# Side-chain replacements in a minibinder against a MoaD/ThiS family protein

The target is a MoaD/ThiS family protein from Candidatus Woesearchaeota archaeon.

Target sequence: MEVELFIEKENRKKMIKLEEGAILKDVLEMVNVNPVTIIASRNNEIILEDDKLNDKDKIKLLSVISGG

Starting binder sequence: SLLLEEEADEEAEEKIRLIVKAVLRSKKLSELFLRGVIENLAEKRDFALRVLDEAKEEVEEKTDDEEEKEILKKRLDYLREQVKAANQ

This is the structural model for those sequences.
């Protein structure tokens, strides 16, 4: 399955290929993002590290930690 | 343009709503994460304070577990105090 990932800090979209049953934590590890620095949303709803992803999901990683 | 400014305001407001939701849904909140939360909320202070008040009312009305309710209310009260103090 594939998901679209928007990384606010980088102002960049990436397509991520995942195994069926992948969770948000898997994506964060693949892109080397520390979960404490962001919040993740799908369709304007929060998703957490253990939440299962769906094929063709559009996910935003919004930065919470300031300072650059 | 006014249209671009209105869209930027809506994105900032949406982010603040999502941040507050994330604080309520998280099982564990680190000091570093909370500092970042407070900084983001303080950038739109008056709007953030309204969102926090609305979230507290919703928690009081919709959370059945009394222990969970008190935990969530304490988180919102803490954020409210910190956002108010951020201009010092």
């Amino acid at each position: 399955m594939e998901v679209e990932l928007f990384i606010e800090k980088e102002n960049r979209k990436k397509m991520i290929k995942l195994e069926e049953g992948a969770i948000l934590k898997d994506v964060l590890e693949m892109v080397n993002v520390n979960p404490v620095t962001i919040i993740a949303s799908r369709n304007n709803e929060i998703i957490l590290e253990d939440d299962k992803l769906n094929d063709k999901d559009k996910i935003k990683l919004l930065s919470v930690i300031s300072g650059g | 343009s006014l249209l671009l400014e209105e869209e930027a305001d809506e994105e900032a407001e949406e982010k603040i709503r999502l941040i507050v939701k994330a604080v309520l849904r998280s099982k564990k909140l680190s000091e570093l994460f909370l500092r970042g939360v407070i900084e983001n909320l303080a950038e739109k202070r008056d709007f953030a304070l309204r969102v926090l008040d609305e979230a507290k009312e919703e928690v009081e009305e919709k959370t059945d577990d009394e222990e969970e309710k008190e935990i969530l209310k304490k988180r919102l009260d803490y954020l409210r105090e910190q956002v108010k103090a951020a201009n010092q």

All structures and binding outcomes described here are computed, and none has been measured.

## S to P at position 30

Replacing S with P at position 30 probably improves binding. In a binder loop, S30 only grazes the target's V36, whereas the proline ring rests against it. This nonpolar contact, perhaps with a stiffer loop, appears to outweigh the loss of a hydrogen bond between binder E39 and target S66. The replacement is carried forward.

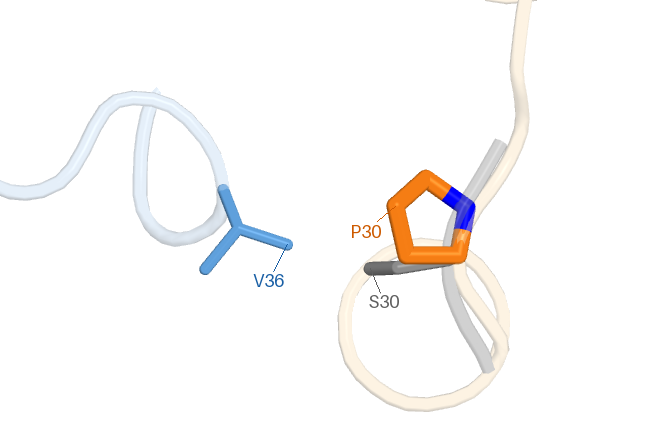
S to P at position 30 beside target V36, with the old side chain gray, the new one orange and the target's residue blue. The close-ups each come from a single predicted structure, whose polar contacts are dashed; a bond that most other predictions lack is treated as absent in the text.

## R to K at position 25, K to L at position 73

Against the target, the candidate with R to K at position 25 and K to L at position 73 is predicted to outperform the best design so far. In helix 1, K25 keeps arginine's hydrogen bond to the backbone of target I46 and its packing against I46 and L48. Position 73, in helix 4, has no stable target contact with either side chain. The contacts do not explain the gain, and both replacements are kept.

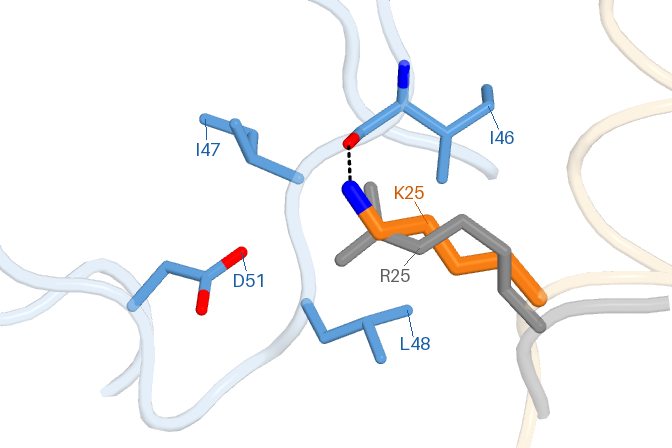
R to K at position 25, with target I46, I47, L48 and D51.

## K to H at position 21, P to F at position 30

The model output for K to H at position 21 with P to F at position 30 is severely impaired binding. Beforehand, K21 in helix 1 lightly brushes target N44 and I46, and P30 lies against target V36. Afterwards, the binder cannot be placed reliably. A bulky aromatic ring may fit the loop poorly, but neither replacement is isolated, and both are discarded.

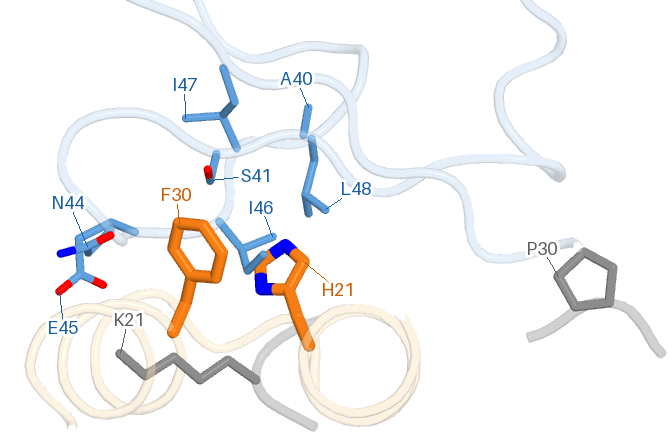
K to H at position 21 and P to F at position 30, overlaid on the earlier pose, with target residues including N44, E45 and I46.

## I to L at position 19

Upon replacement of I with L at position 19, the complex is expected to form about as readily as before. Both isomers pack from helix 1 against target I39, which suggests that this hydrophobic contact tolerates either branching pattern. The binder retains I19.

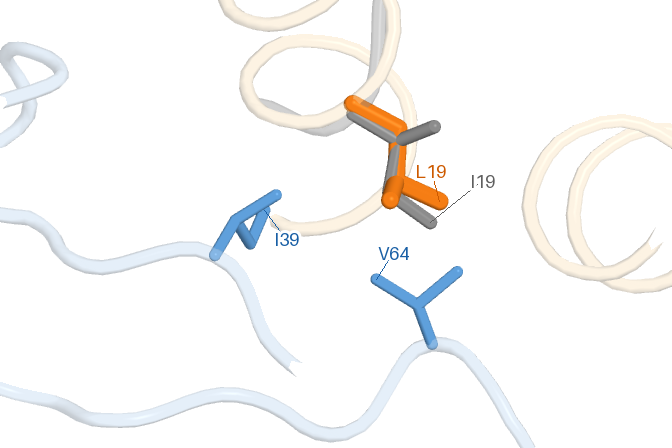
I to L at position 19, with target I39 and V64.

## D to R at position 9, S to R at position 26, E to K at position 61

The candidate with D to R at position 9, S to R at position 26 and E to K at position 61 is predicted to bind more tightly than the best design so far. Loop residue S26 scarcely reaches target L48, but the longer R26 donates hydrogen bonds to the target backbone at P35 and I38. Positions 9 and 61, in helices 1 and 3, form no lasting target contact before or after. The new bonds are a plausible cause, although all three replacements also make the binder more positive, which may suit an acidic target. All three are carried forward.

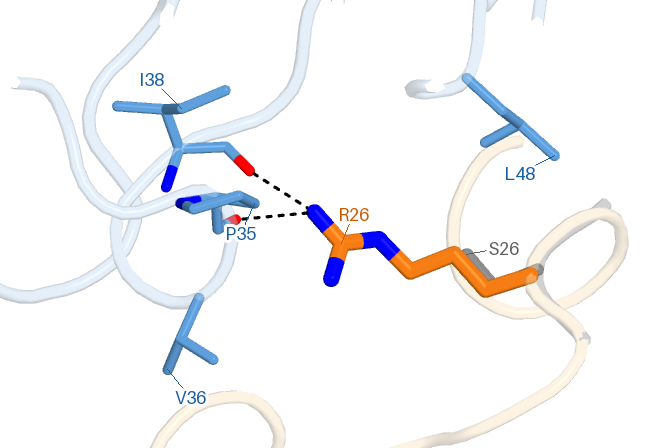
S to R at position 26, with target P35, V36, I38 and L48.

## K to M at position 21, K to V at position 25

With K to M at position 21 and K to V at position 25, predicted binding holds roughly steady. By this stage K21 forms a salt bridge with target E45 and a hydrogen bond to the backbone of N44, and methionine loses both. V25 still packs against target I46 but gives up the backbone hydrogen bond and the L48 contact. These polar bonds seem dispensable, perhaps because water competes for them. Both lysines stay.

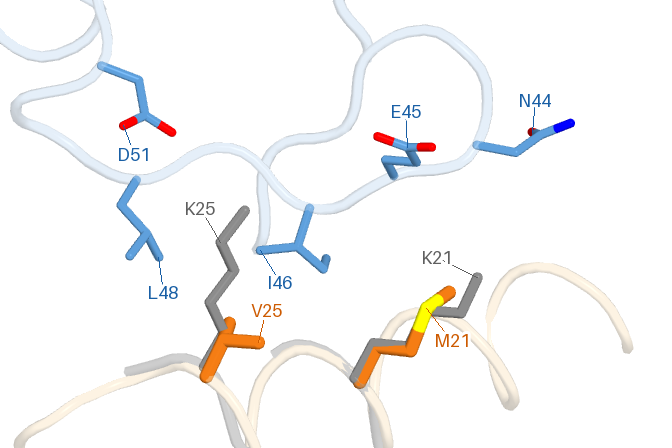
K to M at position 21 and K to V at position 25, with target N44, E45, I46 and L48.

## F to S at position 33

Replacing F with S at position 33 probably impairs binding severely. From helix 2, F33 sits against a hydrophobic patch formed by target V36, I39 and V64. With serine, no dependable binding arrangement emerges. A small polar group presumably cannot cover this patch, which marks the ring as a likely anchor. F33 is retained.

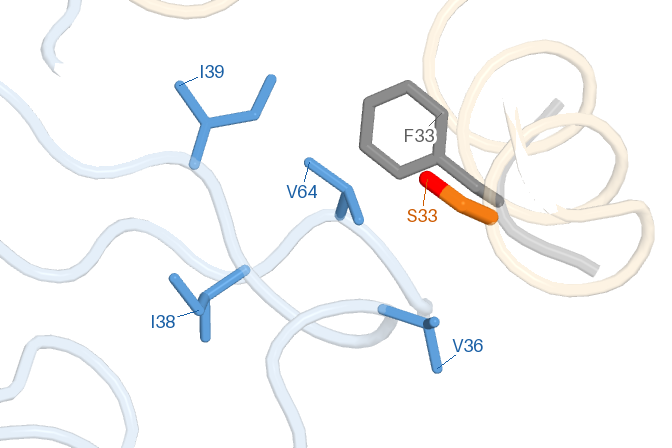
F to S at position 33, with target V36, I38, I39 and V64.

## K to M at position 15, R to H at position 26, L to Y at position 32

Against the target, the candidate with K to M at position 15, R to H at position 26 and L to Y at position 32 is predicted to perform far worse than the best design so far. In helix 1, M15 keeps contact with target L62 and adds I39, but loses lysine's salt bridge to E8 and hydrogen bond to the S63 backbone. H26 trades arginine's backbone bonds for packing against target L48 and a hydrogen bond to D51. In helix 2, Y32 stays against target V36, leaves I65 and bonds to E49.

The whole binder shifts, separating its L18 from target S41 and its A22 from target I39. The new contacts apparently fail to compensate, though no single replacement can be blamed. None is kept.

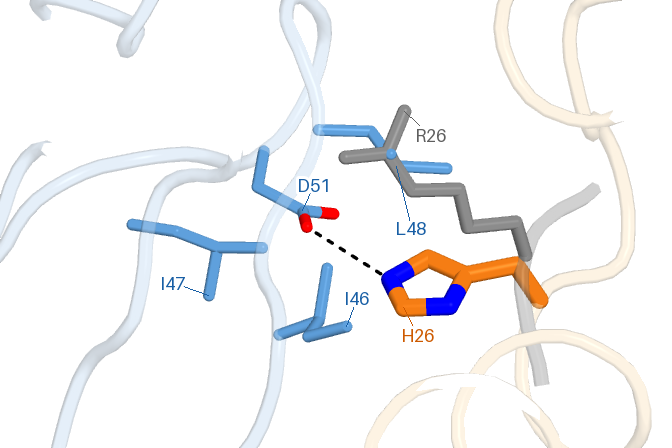
R to H at position 26, with the old binder overlaid on the new pose near target I46, L48 and D51.

## E to T at position 14

For E to T at position 14, the model returns essentially unaltered binding. Either side chain in this helix 1 position only skims target N44, so the charge seems to contribute little. E14 stays.

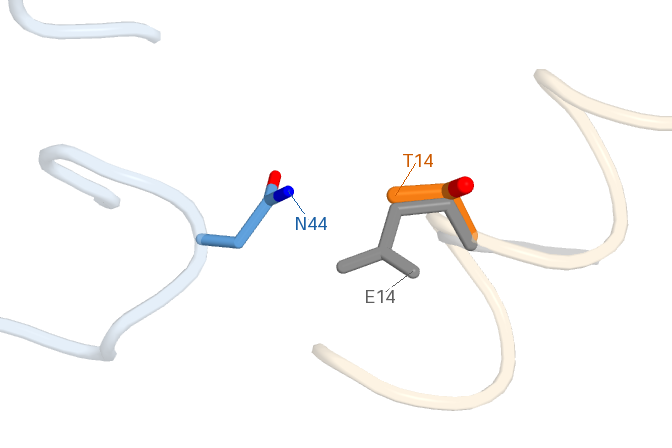
E to T at position 14, beside target N44.

## E to A at position 14

Upon replacement of E with A at position 14, the complex is predicted to form about as readily. Alanine loses even the marginal contact with target N44, supporting the view that this position is peripheral. The replacement is not adopted.

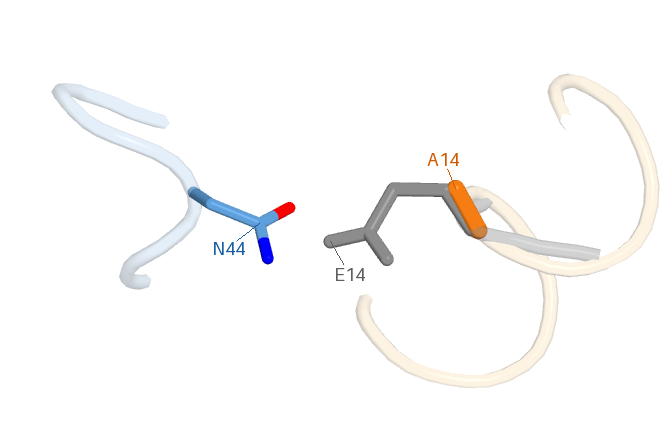
E to A at position 14, beside target N44.

## E to A at position 14, G to L at position 36

The candidate with E to A at position 14 and G to L at position 36 is expected to bind about as tightly as the best design so far. A14 again has no steady contact. In helix 2, G36 hardly meets target V64 and I65, whereas leucine packs against both and against T37. Binder I19 and N40 gain packing with target V64, and binder E43 with target S66, while K21 loses its bond to target N44. The added packing brings no clear benefit, and neither replacement is kept.

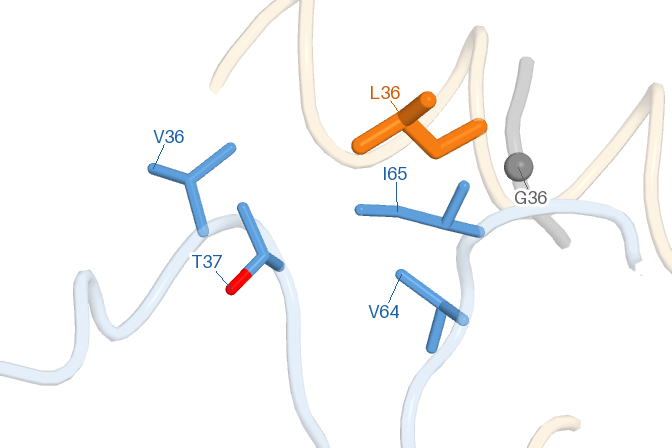
G to L at position 36, with target V36, T37, V64 and I65.

## L to E at position 32, K to R at position 74

With L to E at position 32 and K to R at position 74, modelled binding stays about level. E32 lies against target V36 and I65 as leucine does, presumably through the nonpolar stem of its side chain. Position 74, in helix 4, has no persistent target contact in either form. Neither replacement is carried forward.

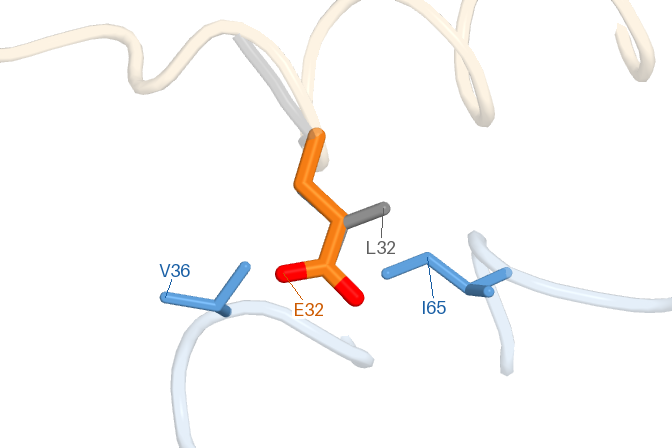
L to E at position 32, with target V36 and I65.

## L to I at position 18, A to P at position 22

Together, L to I at position 18 and A to P at position 22 probably impair binding greatly. L18 normally rests against target S41, N44 and I46, and A22 against target I39 and I46, but this candidate has no trustworthy placement. Proline lacks the backbone hydrogen bond donor that a helix needs and may distort helix 1, although isoleucine could also contribute. Both are discarded.

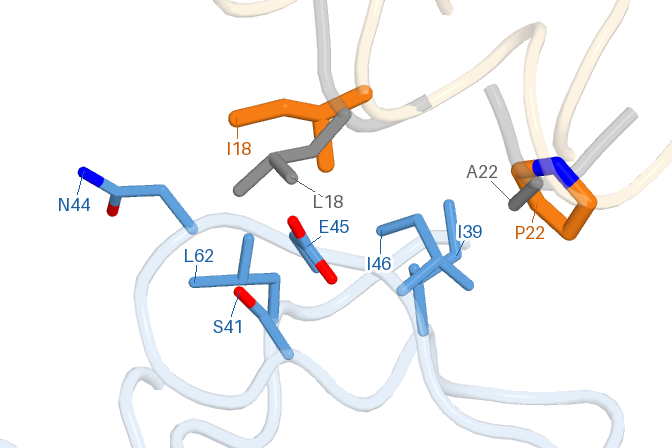
L to I at position 18 and A to P at position 22, with target I39, S41, N44 and I46.

## L to A at position 18

The model output for L to A at position 18 is impaired binding. Leucine's packing against target S41, N44 and I46 gives way to glancing contact with I39, I46 and L62, and binder K21 loses its hydrogen bond to target N44. Alanine is probably too short to fill this space, and L18 stays.

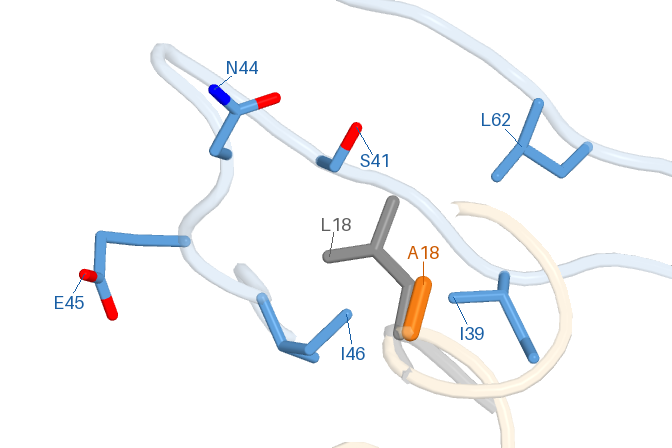
L to A at position 18, with target I39, S41, N44, I46 and L62.

## K to H at position 15, K to S at position 21, F to A at position 33

Upon the replacements K to H at position 15, K to S at position 21 and F to A at position 33, the complex is predicted to form far less readily. They remove the lysines that pair with target E8 and E45 and the ring that covers target V36, I39 and V64, and the binder's position becomes uncertain. Given the result with serine at position 33, losing the ring may be enough, but the effects are not separated here. None is kept.

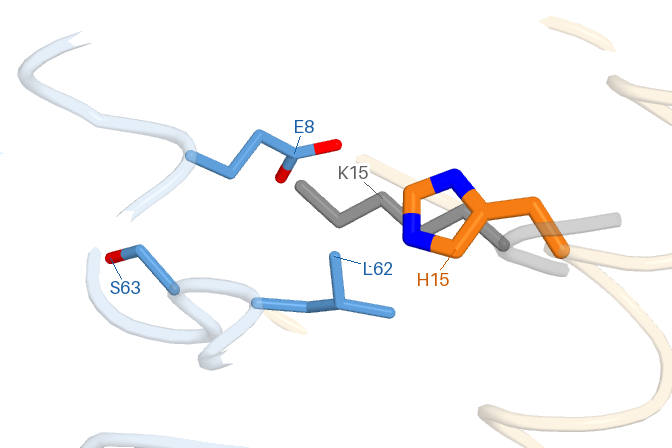
K to H at position 15, with target E8, L62 and S63.

## K to E at position 25, E to D at position 39

The candidate with K to E at position 25 and E to D at position 39 is predicted to bind much less tightly than the best design so far. E25 loses lysine's contacts with target I46 and L48 and puts a negative charge near target E45. In helix 2, the shorter D39 loses a faint contact with target S66. Because an earlier candidate tolerates neutral valine at position 25, repulsion is a likelier explanation than the lost contacts. Both replacements are rejected.

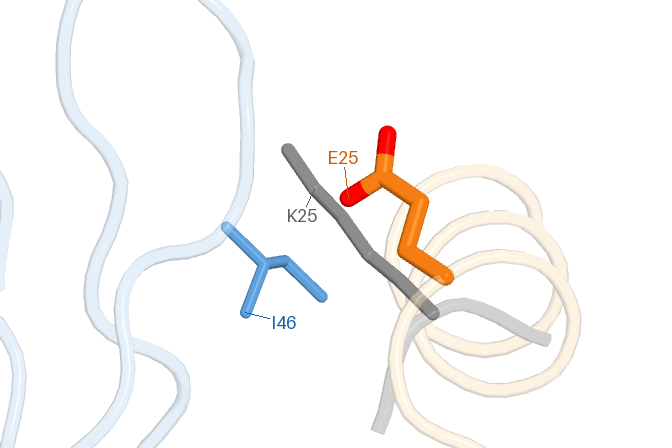
K to E at position 25 near target I46, with the old binder overlaid on the new pose.

## L to M at position 32, E to D at position 39

With L to M at position 32 and E to D at position 39, computed binding is about unchanged. M32 preserves the packing against target V36 and I65, and D39 again has no stable contact. Its apparent harmlessness here points to E25 as the main cause of the preceding loss. Neither replacement is adopted.

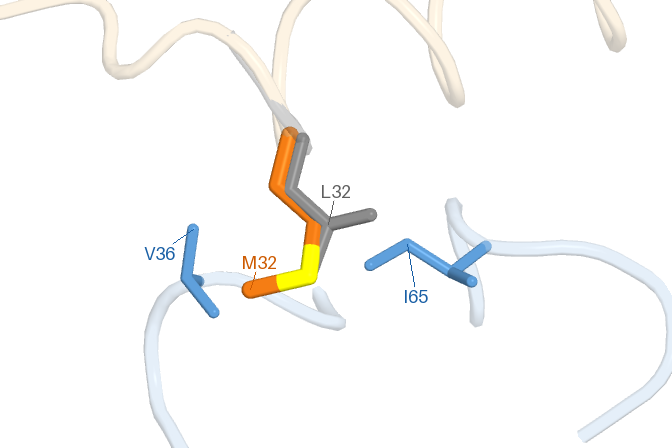
L to M at position 32, with target V36 and I65.

## The final design and what the target favors

The best design overall combines D to R at position 9, R to K at position 25, S to R at position 26, S to P at position 30, E to K at position 61 and K to L at position 73. It is predicted to bind far better than the starting design, and its interface is modelled with confidence.

Final binder sequence: SLLLEEEAREEAEEKIRLIVKAVLKRKKLPELFLRGVIENLAEKRDFALRVLDEAKEEVEKKTDDEEEKEILLKRLDYLREQVKAANQ

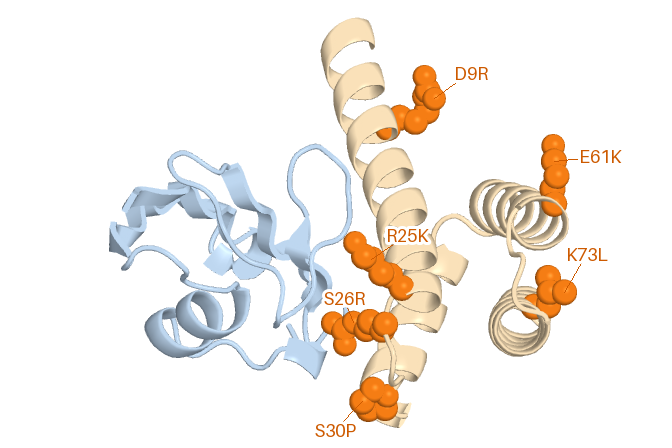
The final complex, with the target pale blue, the binder pale orange and the side chains that differ from the start as orange spheres.

The predictions favor a hydrophobic center, with phenylalanine at binder position 33 over target V36, I39 and V64, and leucine at position 18 against target S41, N44 and I46. Single replacements support both. Nearby, position 19 accepts isoleucine or leucine, and the small A22 fits against target I39 and I46.

Around this center, the favored design offers positive charges and hydrogen bond donors. K15 pairs with target E8, R26 reaches the target backbone at P35 and I38, and K25 and N40 bond to the backbone at target I46 and V64, respectively. The evidence for the basic residues comes from combined replacements, and N40 is untested. Proline is favored in the loop at position 30, while positions 14, 21, 32, 36 and 39 tolerate some variation without gain.

The predictions argue against small side chains at positions 18 and 33 and, less directly, against a negative charge at position 25, proline within helix 1, and replacing K15, R26 and L32 together in a way that shifts the binder on the target.